# An antibody Fv against a Post-SET domain-containing protein

Target, a Post-SET domain-containing protein from Actinomycetota: MNREERIGMNEAVFRDVNERIQDVASAFDLTKEPLDLICECGDASCVERISLTRDEYERVRAESHLFAVASGHVAPDVEEVVETRSGYDVVRKFKGAPAEIAQKTDPRSGS

Starting Fv: VH: QVQLQQSGPELEKPGASVKISCKASGYTFLISWMNWVKQSHGKSLEWIGLIYPYNGTTSYNQKFRGKATLTVDKSSSTAYMDLLSLTSEDSAVYFCARLEASRDYFDYWGSGTPVTVSS VL: DIELTQSPAIMSASPGEKVTMTCSASSSVNYVHWYQQKSGTSPKRWIYDTSNLASGVPGRFSGSGSGNSYSLTISSVEAEDDATYYCQQSSSSVFTFGSGTKVEIK

Computed backbone of the complex, before any changes:
Amino acid sequence: MNREERIGMNEAVFRDVNERIQDVASAFDLTKEPLDLICECGDASCVERISLTRDEYERVRAESHLFAVASGHVAPDVEEVVETRSGYDVVRKFKGAPAEIAQKTDPRSGS
Amino acid sequence: QVQLQQSGPELEKPGASVKISCKASGYTFLISWMNWVKQSHGKSLEWIGLIYPYNGTTSYNQKFRGKATLTVDKSSSTAYMDLLSLTSEDSAVYFCARLEASRDYFDYWGSGTPVTVSS
Amino acid sequence: DIELTQSPAIMSASPGEKVTMTCSASSSVNYVHWYQQKSGTSPKRWIYDTSNLASGVPGRFSGSGSGNSYSLTISSVEAEDDATYYCQQSSSSVFTFGSGTKVEIK
Repeated sequence: MNREERIGMNEAVFRDVNERIQDVASAFDLTKEPLDLICECGDASCVERISLTRDEYERVRAESHLFAVASGHVAPDVEEVVETRSGYDVVRKFKGAPAEIAQKTDPRSGS
Repeated sequence: QVQLQQSGPELEKPGASVKISCKASGYTFLISWMNWVKQSHGKSLEWIGLIYPYNGTTSYNQKFRGKATLTVDKSSSTAYMDLLSLTSEDSAVYFCARLEASRDYFDYWGSGTPVTVSS
Repeated sequence: DIELTQSPAIMSASPGEKVTMTCSASSSVNYVHWYQQKSGTSPKRWIYDTSNLASGVPGRFSGSGSGNSYSLTISSVEAEDDATYYCQQSSSSVFTFGSGTKVEIK
């Protein structure tokens, strides 16, 4: 397993956590406020939080290859910034192993 | 305060198996790749393989396929390595080591577990 | 597998001397990492990504190189530098280590 695959596995875990945060917010009818999410950069030591509206979050989840990271947390060897927002960036995984891991681990596409 | 506590020395006979442990603390165990490294006679270091504790995904150095099996217990934050069908060539000190994800180096190491296989 | 050859295997130095050790790769690698190991202890992170000192590593240490050839330099050795130094590569899916350079301080 190479470095790109290992980074992808970490980012997928952080995406799973944010999906659960969104599910809880929906279950308690708290989705009118921006979601208080975690940075999806995949760095095990990252403690950054990001704030997305429901609509912003759903746009990121609409594509398996998109992730939301704290500003400047892009990993430029595996992904590119496609949108810059206040407090977070939207990144897209490069084609190849990064994109394949992101797609294989996407909870919305396989379930 | 990252700590990797390994189980104590093992003395075994050829053909036996041994299971050594590495208990992690001070960091997020589930999302950090745990590695195992063999050091023979206080010199050469050989990477055995790694495991992702979140889902148990493993990758092995081909030299150690069939010799080593890596597992984790998520509830106790403990990684294990089983060494099978021991020979005298398996006598070494075995380290667990955490992989630093962004640079792929081993940033924290366990204390080492000596394994001696006597004929 | 990418083989790493370290040279010299053993060296002696007096306090204040400059020492340089090398790590040669059998195939080009993107970077190497270095570990310090004192007798009877575990390896410690020392230099990562060729030239970055790990936290707590004294400024007298430096790393350099590219491609197939890398080095670790101690500008003015001290008694506490008595150890074995290992290089490591992670450019392939199989991580490999050099055979080590033992530095003995008189």

The site comprised a helical face bearing Arg3, Arg6, Met9, Asn10, Val13 and Phe14, flanked by Met1 and the loop around Ala44. Binder residues carry H: (heavy) or L: (light), target residues have no prefix, and numbering is sequential along each chain. All structures and binding outcomes here were computed, not measured. Each variant was built on, and compared with, the best design so far, called the incumbent.

## The heavy-chain loops around Val13

The interface after H:p.Trp33Val and H:p.Tyr54Ser was predicted to be less stable. H:Trp33 had rested against Met1, Arg6 and Met9, and H:Tyr54 against Val13. Valine only grazed Asn10 and serine Val13, the binder shifted, and H:Tyr52 lost its hydrogen bond to Asn10. The smaller side chains probably left the helix poorly covered.

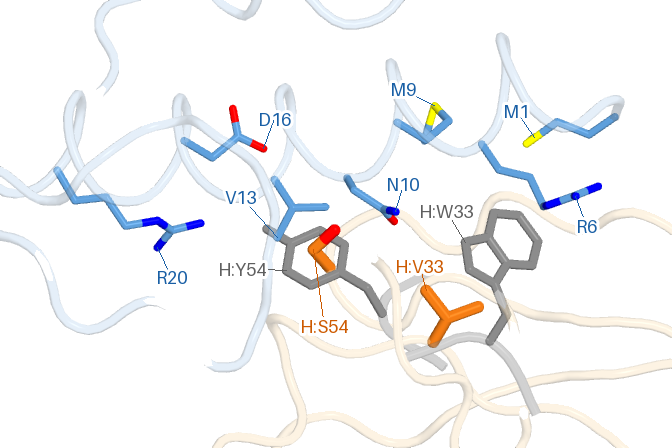
H:p.Trp33Val and H:p.Tyr54Ser near Arg6, Met9 and Val13, with old side chains gray, new ones orange and target residues blue. Dashes in these pictures mark polar contacts in a single prediction; some don't hold up in repeat predictions, and the text doesn't count them.

The H:p.Ile31Tyr, H:p.Tyr54Gly mutant was expected to bind far less avidly than the incumbent. H:Ile31 had lain against Val13, Phe14 and Ala44, a nonpolar patch that H:Tyr54 also touched. No reliable binding geometry emerged, so crowding by tyrosine or lost packing at glycine remained conjecture.

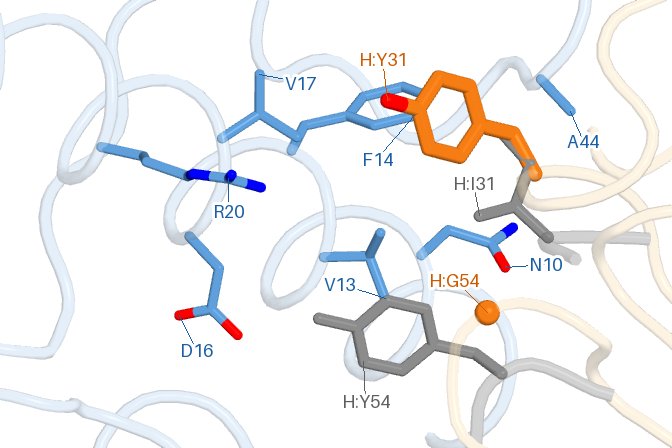
H:p.Ile31Tyr and H:p.Tyr54Gly near Val13, Phe14 and Ala44.

In the modelled complex, the H:p.Tyr54Lys, L:p.Tyr31Arg variant bound less favorably than the incumbent. Lysine still met Val13, though perhaps less snugly than a ring. L:Tyr31 had brushed Arg3, whereas arginine, sharing that residue's charge, found no lasting partner.

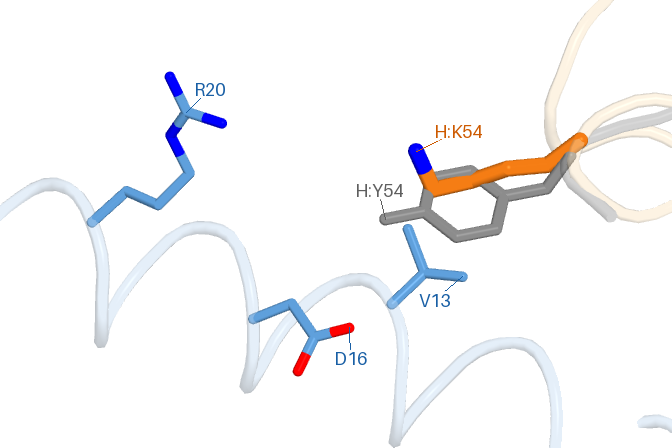
H:p.Tyr54Lys near Val13, Asp16 and Arg20.

## Along the helix from Arg3 to Phe14

Relative to the incumbent, H:p.Asp104Leu with L:p.Phe95Asp greatly weakened the predicted association. H:Asp104 had formed salt bridges with Arg3 and Arg6, while L:Phe95 lay against Arg6. The variant could not be placed reliably, suggesting that a carboxylate on the light chain could not replace this arrangement.

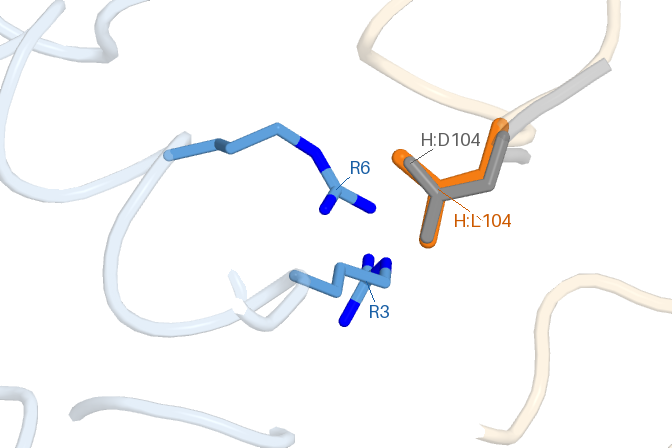
H:p.Asp104Leu near Arg3 and Arg6, with the variant overlaid on the incumbent's pose.

Carrying H:p.Leu50Asp and H:p.Thr57Phe, the binder was impaired in predicted binding. Aspartate lost leucine's marginal contact with Arg6, and phenylalanine leaned on Met1 where threonine had met Met9. Either the displaced packing or an unpartnered charge could have been responsible.

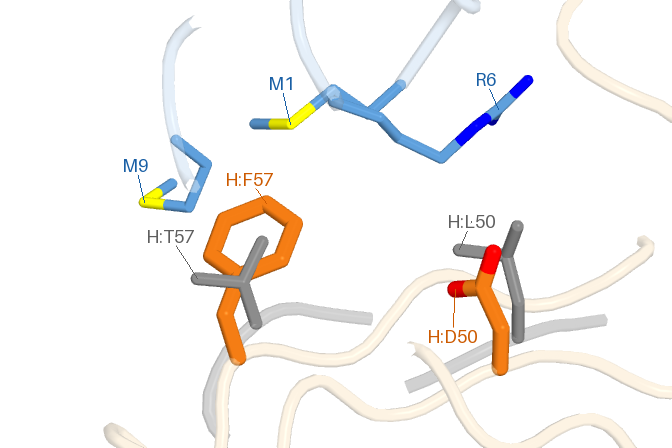
H:p.Thr57Phe and H:p.Leu50Asp near Met1, Arg6 and Met9.

After H:p.Leu50Gln and H:p.Asp104Ala, the modelled interface was far less stable. Its geometry was uncertain. Because H:Leu50 had only skimmed Arg6, losing the H:Asp104 salt bridges seemed the likelier cause, although the swaps were not separated.

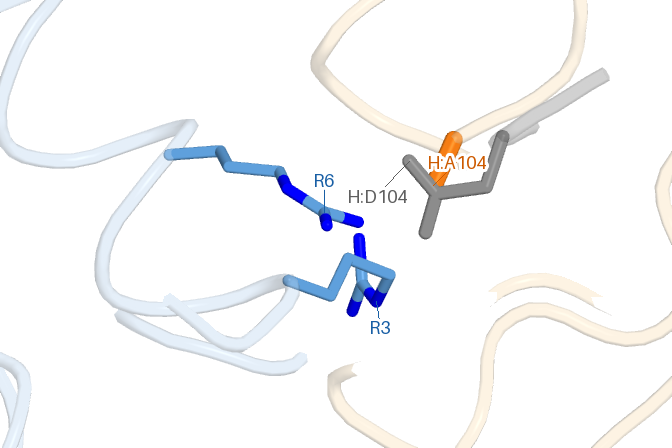
H:p.Asp104Ala near Arg3 and Arg6.

The H:p.Ile31Leu, H:p.Tyr54Pro mutant was expected to bind much less avidly than the incumbent. Both original residues had touched Val13, and the mutant had no dependable placement. Leucine branches differently from isoleucine, while proline removes the aromatic ring and restricts the backbone; either might have spoiled the fit.

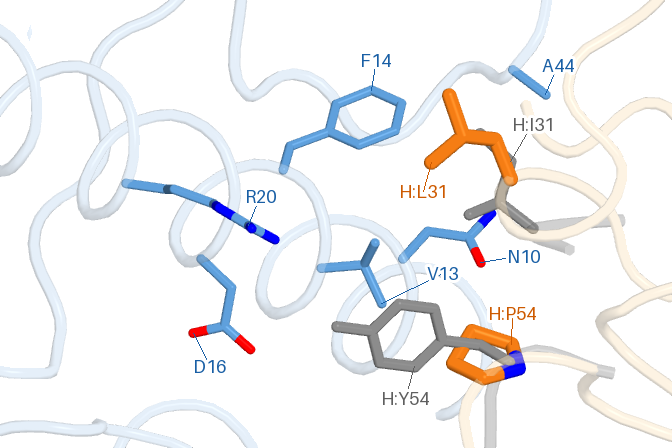
H:p.Ile31Leu and H:p.Tyr54Pro near Val13, Phe14 and Ala44.

## The amino terminus and the Ala44 loop

In the computed complex, the H:p.Ser32Tyr, H:p.Ser59Asp variant bound more favorably and became the incumbent. H:Tyr32 settled against Ala44, which serine had scarcely reached. H:Asp59 kept the hydrogen bond to the Met1 backbone and added packing against that residue. Fuller contact at either edge of the site could explain the gain.

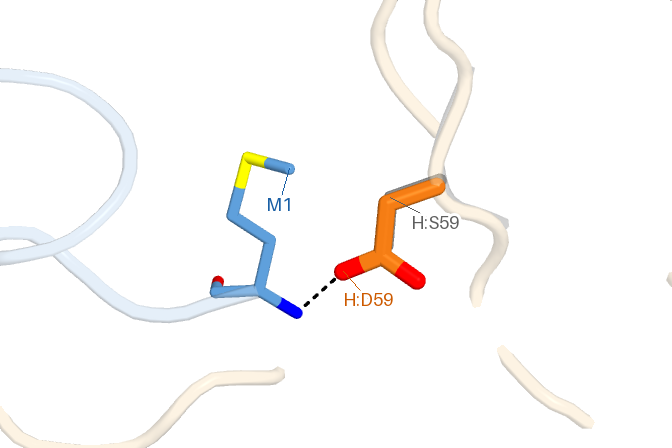
H:p.Ser59Asp beside Met1.

Relative to this new incumbent, H:p.Trp33Asp with H:p.Asp104Glu sharply weakened the predicted association. No trustworthy arrangement was found. Aspartate removed the broad ring covering Met1, Arg6 and Met9. Glutamate preserved the charge that had paired with Arg6, but its extra length may have misplaced it.

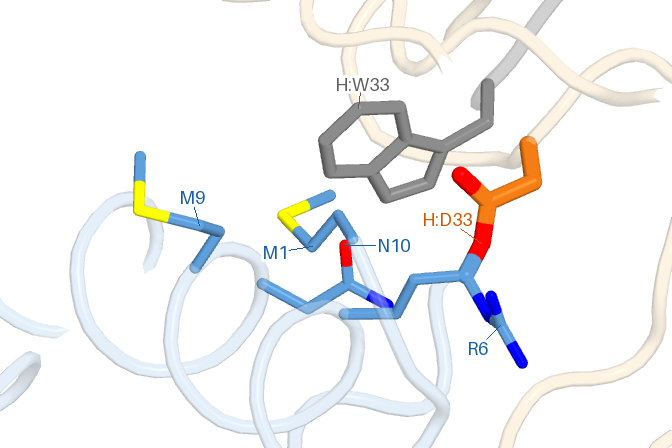
H:p.Trp33Asp near Met1, Arg6, Met9 and Asn10.

Carrying H:p.Leu99Gln and H:p.Ser102Tyr, the binder was greatly improved in predicted binding, and both swaps were kept. H:Tyr102 retained serine's backbone hydrogen bond to Arg3 and nestled against Ile7, Cys41, Gly42, Asp43 and Ala75, hydrogen-bonding to Glu11 and the Cys41 backbone. H:Gln99 largely gave up leucine's contact with Arg6, while H:Ile31 and H:Trp33 gained hydrogen bonds to Asn10. A hydroxyl-bearing ring bridging helix and loop offered the likeliest explanation, though neither swap was tested alone.

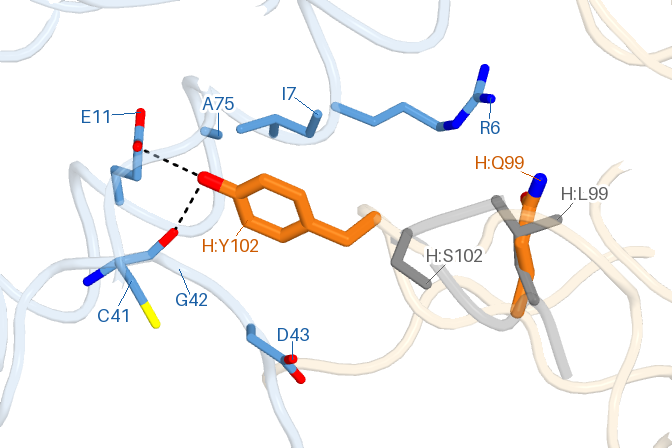
H:p.Ser102Tyr and H:p.Leu99Gln near Arg6, Ile7, Glu11, Cys41 and Ala75.

The interface after H:p.Ile31Thr and H:p.Glu100Pro was predicted to be about as stable as before, and the incumbent stayed. Threonine kept the backbone hydrogen bond to Asn10 but traded Phe14 and Ala44 for Val13. Proline surrendered glutamate's contacts with Asp43 and Ala44, and H:Arg103 lost its salt bridge to Asp43. Removing the like charge beside Asp43, together with new backbone hydrogen bonds from H:Ala101 and H:Arg103 to Arg6, may have compensated.

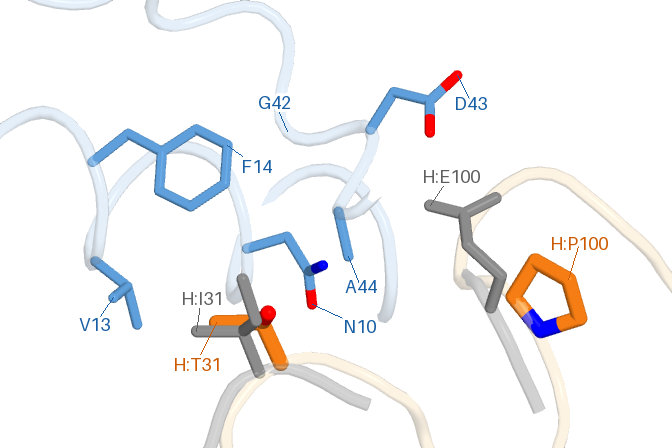
H:p.Ile31Thr and H:p.Glu100Pro near Asn10, Phe14, Asp43 and Ala44.

## The helical face around Asn10

The H:p.Ile31Phe, H:p.Trp33Thr mutant was expected to bind far less avidly than the incumbent. Phenylalanine touched Phe14 and Val17 but lost Ala44 and the backbone bond to Asn10. Threonine merely grazed Asn10, replacing neither tryptophan's packing nor its hydrogen bond. H:Tyr52 also let go of Asn10, suggesting that these neighboring contacts depended on one another.

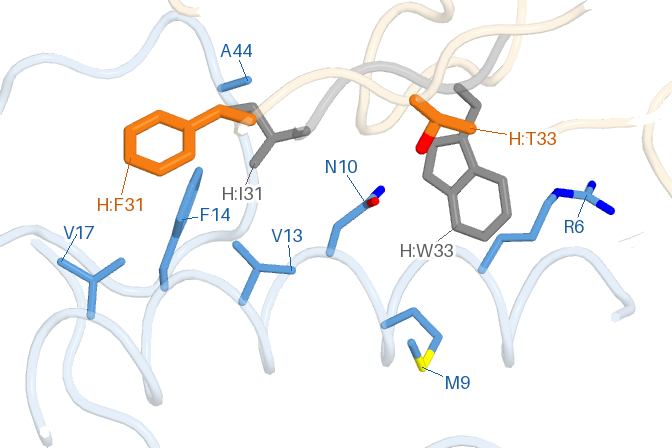
H:p.Ile31Phe and H:p.Trp33Thr near Arg6, Asn10, Phe14 and Val17.

In the modelled complex, the H:p.Ile31Phe, H:p.Tyr54Trp variant bound less favorably than the incumbent. Both larger side chains reached Val13 and Val17, but the backbone bond from H:Ile31 to Asn10 disappeared, as did packing by H:Asp59 on Met1 and H:Glu100 on Asp43. The extra hydrophobic contact apparently did not repay these losses.

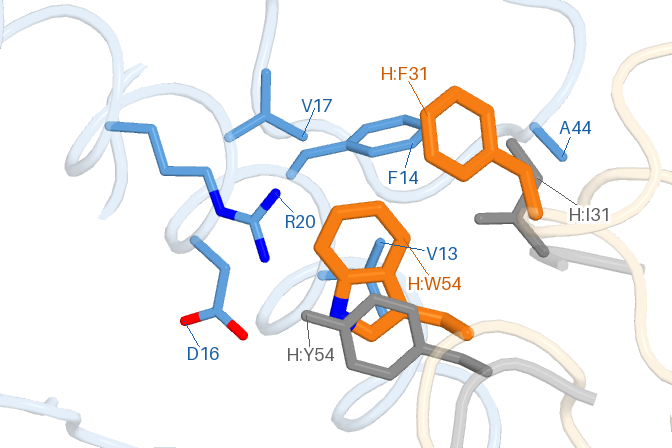
H:p.Ile31Phe and H:p.Tyr54Trp near Val13, Phe14 and Val17.

Relative to the incumbent, H:p.Tyr52Asn with L:p.Ser93Met severely weakened the computed association. H:Tyr52 had spanned Met9, Asn10 and Val13 and hydrogen-bonded to Asn10, while L:Ser93 had touched Met1. Asparagine was perhaps too short for that role, but the variant's position was too uncertain to tell.

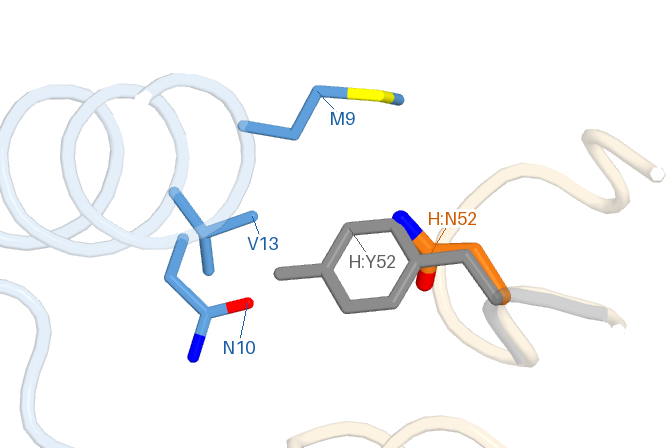
H:p.Tyr52Asn near Met9, Asn10 and Val13, with the variant overlaid on the incumbent's pose.

Carrying H:p.Tyr52Leu and H:p.Asp104Leu, the binder was greatly impaired in predicted binding. H:Leu52 kept only a faint contact with Val13. H:Leu104 lay against Arg3 and Arg6 but could form no salt bridge, and H:Tyr102 lost its backbone bond to Arg3. Nonpolar contact seemed a poor substitute for the lost polar interactions.

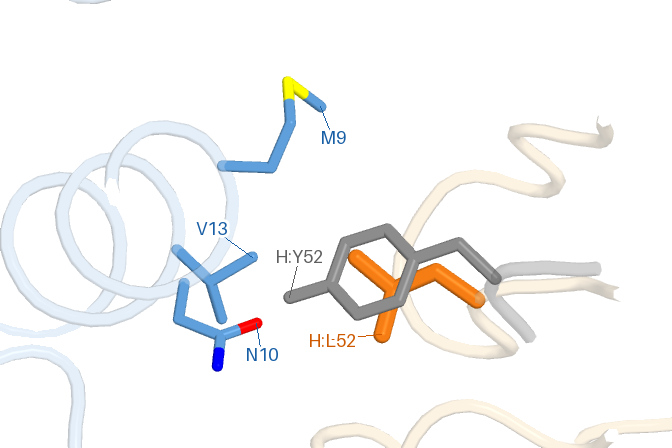
H:p.Tyr52Leu near Met9, Asn10 and Val13.

After H:p.Tyr54Phe and H:p.Thr57Ser, the interface was predicted to be less stable. Phenylalanine preserved the Val13 contact, whereas serine, lacking threonine's methyl group, hardly reached Met9. That loss may have mattered; the contacts revealed no role for the missing tyrosine hydroxyl.

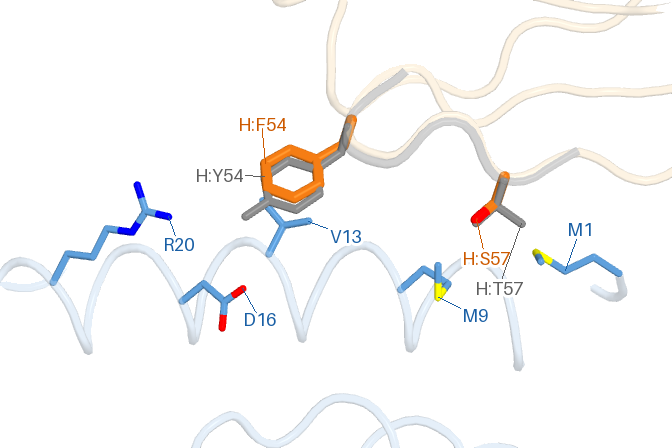
H:p.Tyr54Phe and H:p.Thr57Ser near Met9, Val13 and Asp16.

## The whole interface

The best design carried H:p.Ser32Tyr, H:p.Ser59Asp, H:p.Leu99Gln and H:p.Ser102Tyr. It was predicted to bind far better than the starting Fv, with a confidently modelled interface.

Final Fv: VH: QVQLQQSGPELEKPGASVKISCKASGYTFLIYWMNWVKQSHGKSLEWIGLIYPYNGTTDYNQKFRGKATLTVDKSSSTAYMDLLSLTSEDSAVYFCARQEAYRDYFDYWGSGTPVTVSS VL: DIELTQSPAIMSASPGEKVTMTCSASSSVNYVHWYQQKSGTSPKRWIYDTSNLASGVPGRFSGSGSGNSYSLTISSVEAEDDATYYCQQSSSSVFTFGSGTKVEIK

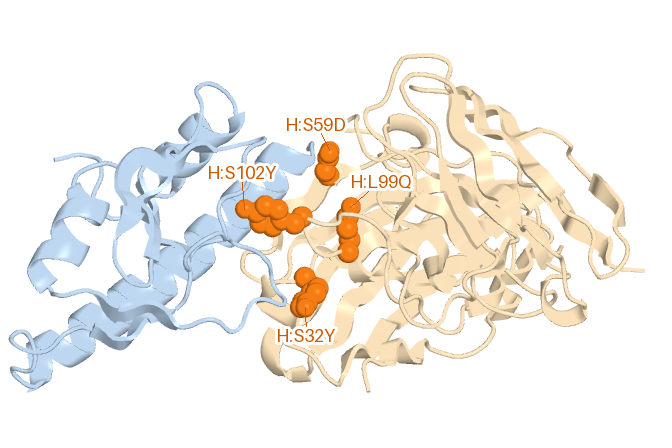
The final complex, with the target pale blue, the binder pale orange and side chains that differ from the start as orange spheres.

The predictions favored aromatic side chains along the helix: H:Trp33 and H:Tyr52 to cover Met9 and hydrogen-bond to Asn10, and H:Tyr54 against Val13. They also favored H:Tyr102 reaching from Ile7 and Glu11 to the Cys41 loop, and a short acidic side chain, H:Asp104, paired with Arg6, which L:Phe95 also covered. At the edges, the preferred design placed H:Tyr32 on Ala44, H:Asp59 on Met1 and H:Thr57 on Met9.

Because all swaps came in pairs, these individual roles remained inferences. On that evidence, the predictions disfavored shrinking the helix-facing aromatics or replacing H:Asp104, and even other rings at H:Tyr54 appeared only in poorer variants. At H:Ile31 they favored a compact, beta-branched side chain that preserved the backbone hydrogen bond to Asn10 over a bulky ring.